Shaping a Minibinder Against a ProQ/FinO Domain Protein

The surface covered by this binder centers on a long helix that displays tryptophans and smaller uncharged side chains among arginines and lysines, and it extends onto neighboring helices and loops. It belongs to a ProQ/FinO domain-containing protein from Gammaproteobacteria.

Target sequence: MATQEEKHQHHREARALLEGFWPEGFSFSAPKPLKIGITDDVVADAERRGLPFTREEIKAAVSLYAESYGYVLAMSAGLERFSLTGEVAGETTESDREWARVRLTWKRYRKARKEASEAEKNAKPPVSQSGA

The starting minibinder, 70 residues long: QSIEDMSLDELIIYPLENYKKNKKPLEKKIKELKEEIKNNPDSDAEIDVNIKDFDEIEKDYEELKKKYGQ

The binder's first helix lies against target Trp99, Val102, Thr105 and Trp106. Its second helix also meets both tryptophans and offers acidic side chains to nearby arginines, while the connecting loop reaches target Thr39, Arg55 and Lys59. All structures here are computer models, and every binding effect is predicted from them rather than measured. Each variant is made from the current lead, the best design so far, and compared with it.

The first variant changes binder aspartate 53, in the second helix, to glutamate. The aspartate forms salt bridges with target Arg103 and Arg110. With this change, predicted binding improves, and the variant becomes the current lead. Glu53 rests against Arg103 and keeps that salt bridge, while exchanging Arg110 for target Lys107. The extra methylene probably places the same charge more favorably, although binder Asp44 and Ile47 give up some contacts.

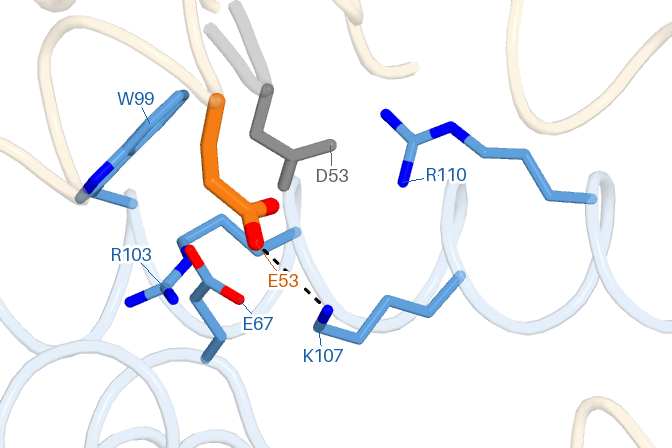
Aspartate 53 (gray) to glutamate (orange), with target residues including Arg103, Lys107 and Arg110 in blue. In every panel, a dashed line is a polar contact in that particular model; the text goes by what most predictions agree on, which may be fewer bonds.

Binder asparagine 50, which hydrogen bonds to target Trp99 and Arg103 from the same helix, is changed to aspartate. This variant is predicted to bind about as well as the current lead and is set aside. Asp50 still bonds to Trp99, lies against it, and forms a salt bridge with Arg103, apparently an even trade for the neutral hydrogen bond.

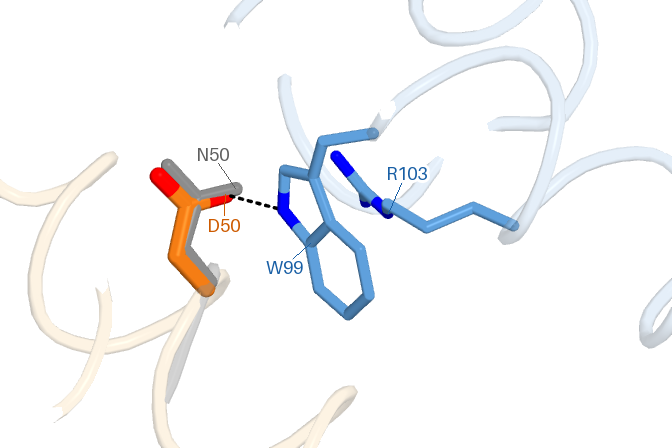
Asparagine 50 to aspartate, with target Trp99 and Arg103.

In the binder's loop, serine 43, whose backbone hydrogen bonds to target Lys59, is changed to proline. Modelled binding is preserved, and the lead stands. The backbone bond survives, which may explain the tolerance. Neighboring binder Asp42 gains salt bridges to target Arg55 and Lys59 without evident benefit.

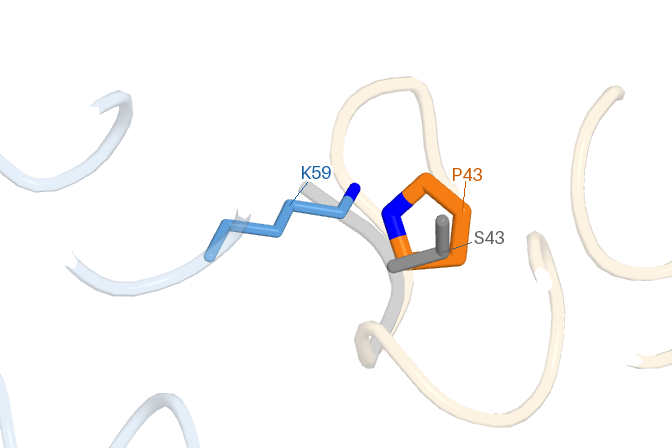
Serine 43 to proline, with target Lys59.

Isoleucine 57, on the binder's second helix against target Trp99 and Trp106, is changed to methionine. The change does not move predicted binding and is not kept. Met57 touches both rings and adds target Val102, while binder Asp60 gains a hydrogen bond to Trp106. Either hydrophobic side chain seems to cover this patch adequately.

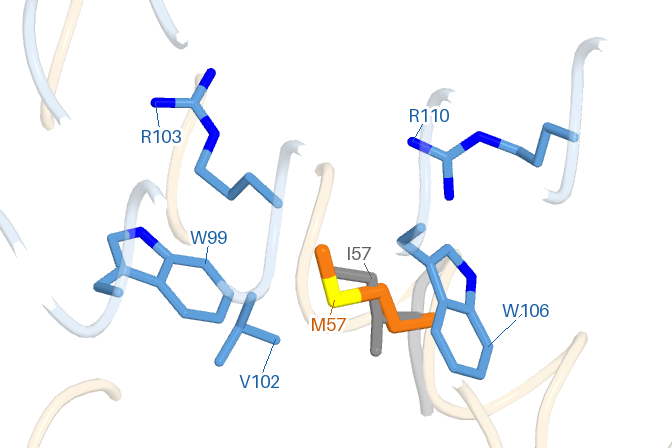
Isoleucine 57 to methionine, with target residues including Trp99, Val102 and Trp106.

Leucine 16, in the binder's first helix, only grazes target Trp106 and is changed to alanine. The binder bearing Ala16 falls far below the current lead in the predictions and is discarded. It has no reliably modelled position on the target, so contacts cannot explain the loss. One possibility is that the leucine supports the binder's own fold.

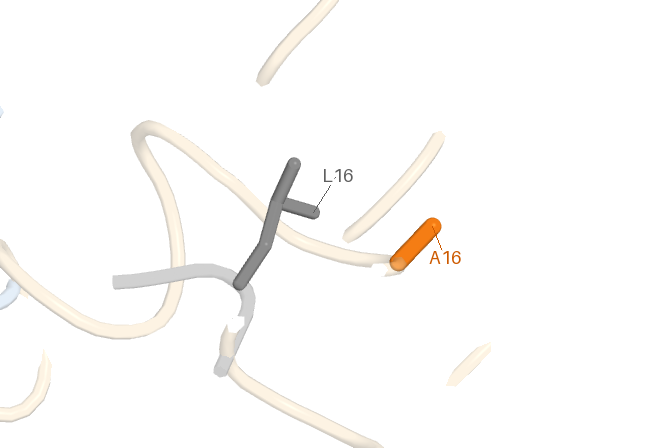
Leucine 16 to alanine, with the variant superimposed on the earlier design's pose.

Binder phenylalanine 54, which meets target Trp99 from the second helix, is changed to asparagine. The resulting complex is expected to hold less tightly, so phenylalanine stays. Asn54 still touches Trp99, but a small polar amide is probably a poorer partner for the broad indole ring than a phenyl group is.

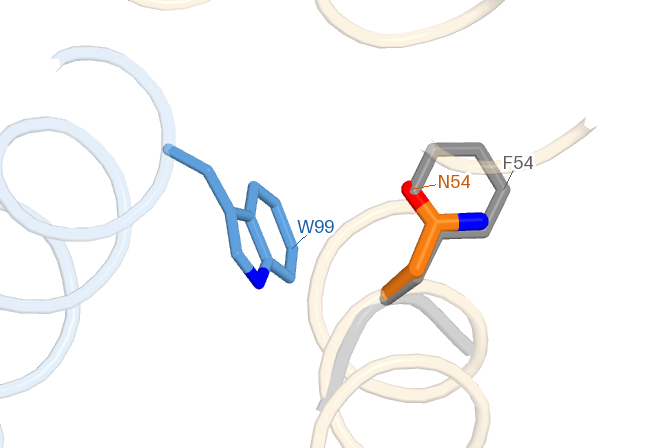
Phenylalanine 54 to asparagine, with target Trp99.

Lysine 31, a first-helix binder residue with no persistent target contact, is changed to glutamate. Computed binding is unaffected, and the lead is retained. Glu31 finds no lasting partner either, suggesting that the charge reversal lies too far from the target's basic residues to matter.

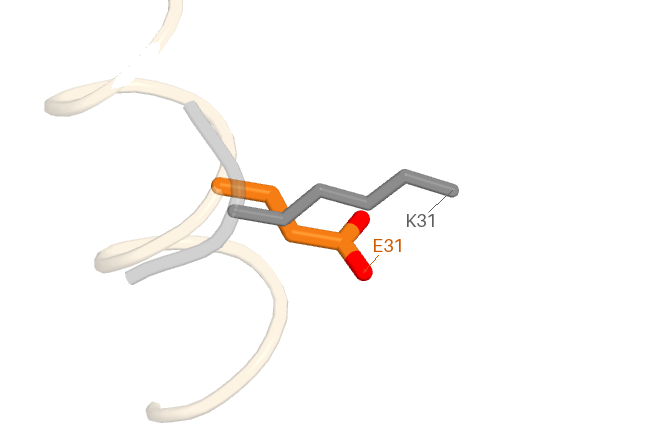
Lysine 31 to glutamate, with no target residue near enough to show.

Binder proline 15, which sits within the first helix against target Trp106 and Tyr109, is changed to alanine. The Ala15 variant is predicted to bind far better and becomes the current lead. Alanine retains only the Trp106 contact, but elsewhere binder Ile3 reaches target Leu104 and binder Lys29 hydrogen bonds to target Ser95. Proline lacks the amide hydrogen needed for regular helical bonding, so alanine plausibly lets the whole helix settle better along the target.

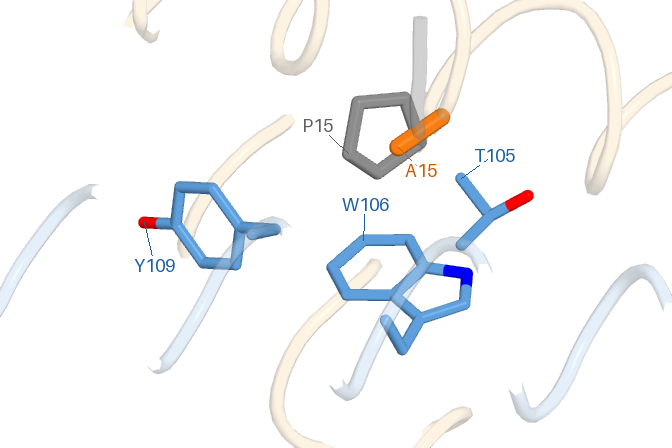
Proline 15 to alanine, with target Thr105, Trp106 and Tyr109.

One turn along, binder tyrosine 19, also against target Trp106, is changed to phenylalanine. Modelled binding is enhanced, and Phe19 joins Glu53 and Ala15 in the current lead. The ring keeps its Trp106 contact, and binder Asn18 now touches target Val102. Removing the hydroxyl may suit a nonpolar setting, where burying a polar group carries a cost.

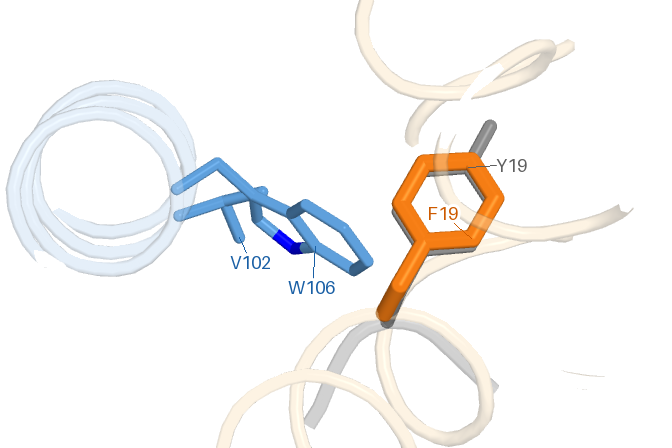
Tyrosine 19 to phenylalanine, with target Val102 and Trp106.

Near the binder's amino terminus, isoleucine 3 lies against target Leu104 and Arg108 and is changed to glutamate. The binder bearing Glu3 performs like the current lead in the predictions and is not adopted. Glutamate leaves Leu104, hydrogen bonds to target Thr105 and forms a salt bridge with Arg108, while binder Glu4 loses its hydrogen bond to target Tyr69. The gains and losses appear to cancel.

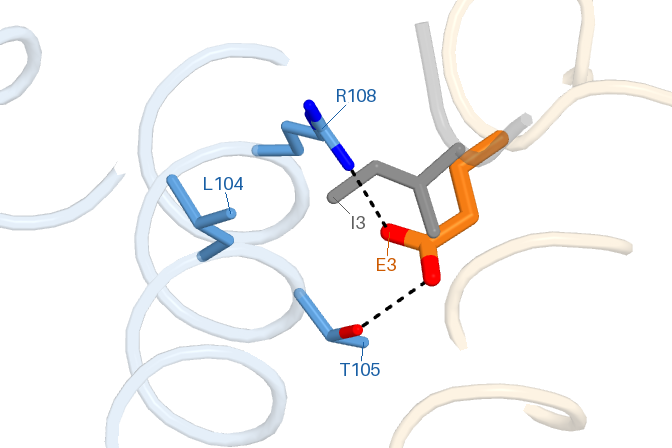
Isoleucine 3 to glutamate, with target Leu104, Thr105 and Arg108.

Binder isoleucine 57, now touching target Trp99, Arg103 and Trp106, is changed to tryptophan. This complex is expected to hold about as tightly as that of the current lead, which stays. Trp57 keeps those partners and adds target Val102, but binder Asn18 and Asn22 lose touch with that valine, among other shifts. The added bulk seems to redistribute packing without improving it.

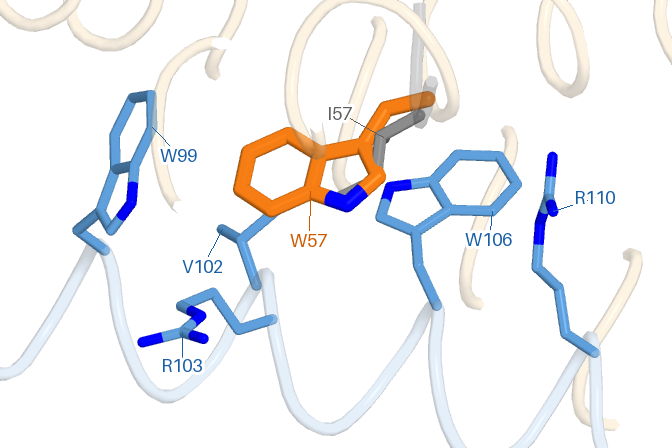
Isoleucine 57 to tryptophan, with target Trp99, Val102, Arg103, Trp106 and Arg110.

Aspartate 42, in the binder's loop against target Arg55, is changed to alanine. Predicted binding is essentially unaffected, and the change is not kept. Ala42 only brushes target Asp40 and Arg55, which implies that the aspartate contributes little despite its positively charged neighbor.

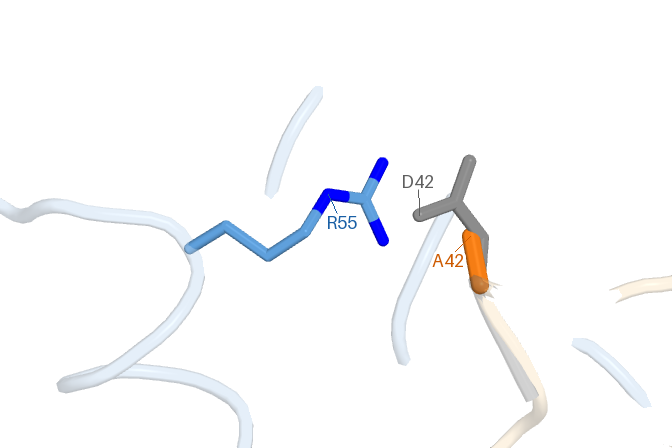
Aspartate 42 to alanine, with target Arg55.

Binder tyrosine 14, resting on target Thr105 from the first helix, is changed to leucine. The Leu14 variant is computed to bind about as well, leaving the lead as it is. Leucine covers the same threonine, with some adjustment of contacts along the helix, so an aromatic ring appears unnecessary here.

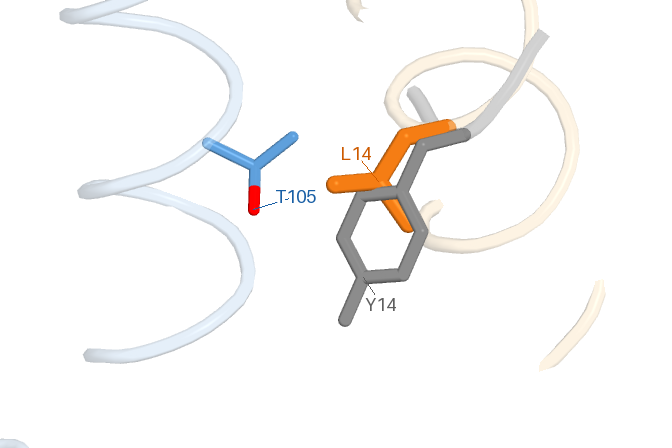
Tyrosine 14 to leucine, with target Thr105.

Binder glutamate 53, which now touches target Trp99 and pairs with Arg103 and Lys107, is changed back to aspartate. This variant is predicted to bind worse, so glutamate stays. Asp53 returns to target Arg103 and Arg110 and leaves Trp99, while contacts near the start of the binder's second helix rearrange. Both directions of this swap agree, supporting the inference that reach matters as well as charge.

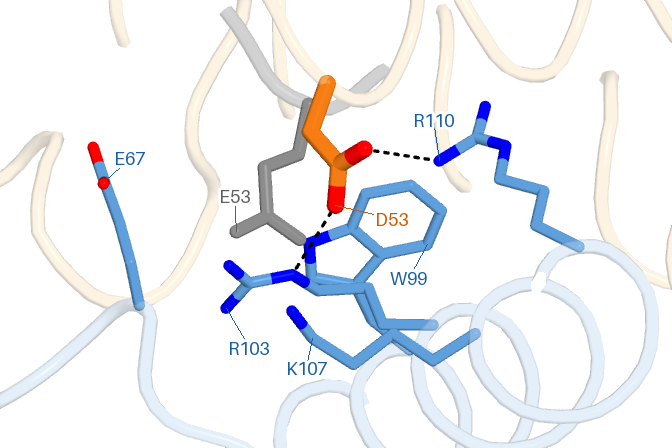
Glutamate 53 to aspartate, with target residues including Trp99, Arg103, Lys107 and Arg110.

Binder phenylalanine 54, still against target Trp99, is changed to proline. Modelled binding is greatly diminished, and the variant is dropped. Pro54 makes no lasting target contact, and the interface shifts in both binder helices and the loop. Proline probably compounds the loss of the aromatic ring by distorting the second helix.

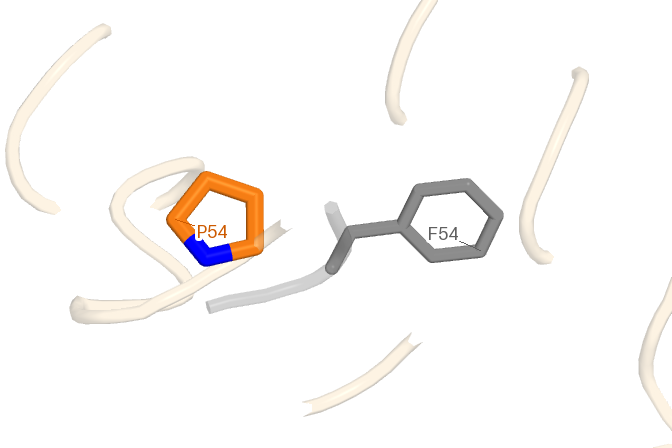
Phenylalanine 54 to proline, with the earlier binder superimposed on the new pose.

Alanine 45, at the start of the binder's second helix, is changed to asparagine. The alanine nestles among target Lys59, Val62 and Ser63, and its backbone hydrogen bonds to target Thr39. The change impairs predicted binding and is not kept. Asn45 hydrogen bonds to Thr39, Ser63 and the Lys59 backbone, but binder Ser43 and Asp44 lose bonds to Lys59 and the Thr39 backbone, respectively. The larger side chain may make its own bonds by displacing the loop.

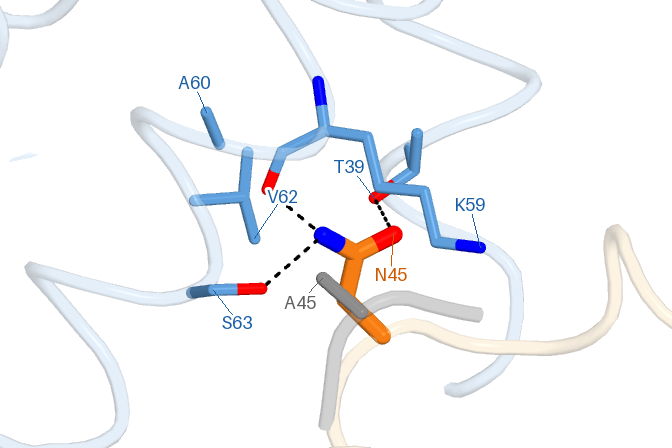
Alanine 45 to asparagine, with target residues including Thr39, Lys59, Val62 and Ser63.

Binder serine 43, now hydrogen bonded to target Lys59 through both backbone and side chain, is changed to phenylalanine. The binder bearing Phe43 is predicted to perform like the current lead, which is retained. The ring lies against target Ile36 and Gly37, and binder Asp42 takes up Lys59 in a salt bridge. These contacts plausibly compensate for the lost hydrogen bonds.

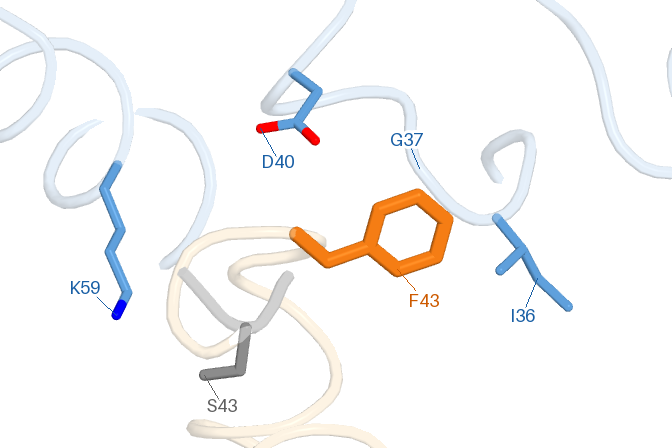
Serine 43 to phenylalanine, with target Ile36, Gly37, Asp40 and Lys59.

The best design overall combines aspartate 53 to glutamate, proline 15 to alanine and tyrosine 19 to phenylalanine. It is predicted to bind far better than the starting design, and its interface is modelled with confidence.

Final sequence: QSIEDMSLDELIIYALENFKKNKKPLEKKIKELKEEIKNNPDSDAEIDVNIKEFDEIEKDYEELKKKYGQ

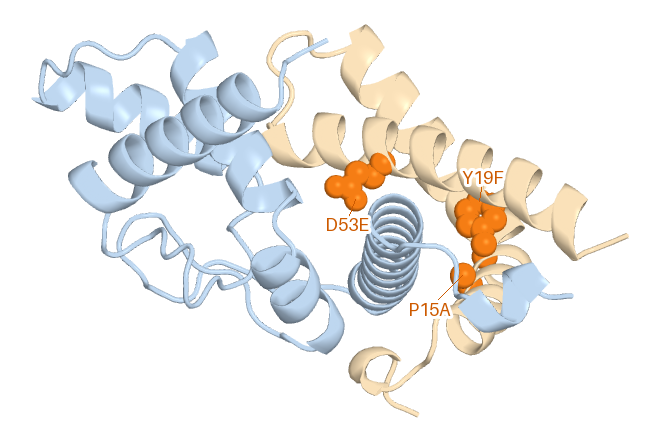
The final complex, with the target in pale blue, the binder in pale orange and the changed side chains as orange spheres.

Against this target, the predictions favor two regular helices that surround target Trp99 and Trp106 with hydrophobic side chains. Beside Trp106, they prefer alanine to proline at binder position 15 and phenylalanine to tyrosine at 19, with binder Tyr61 and Leu64 completing the cover. Beside Trp99, they favor phenylalanine at 54. Binder position 57 spans both rings and accepts isoleucine, methionine or tryptophan about equally.

Around this core, the modelled interface pairs binder acids with the target's basic residues. Glutamate is favored over aspartate at binder position 53, where it reaches target Arg103 and Lys107, and binder Asp60, though never varied, pairs with target Arg110 and Arg113. At binder position 45, small alanine fares better than asparagine, while positions 3, 14, 31, 42, 43 and 50 tolerate the changes tried. The predictions argue against proline within the contacting helices, a small polar residue at 54, and trimming Leu16, even though it scarcely meets the target. They also give little reward to new salt bridges or hydrogen bonds that come at the expense of existing contacts.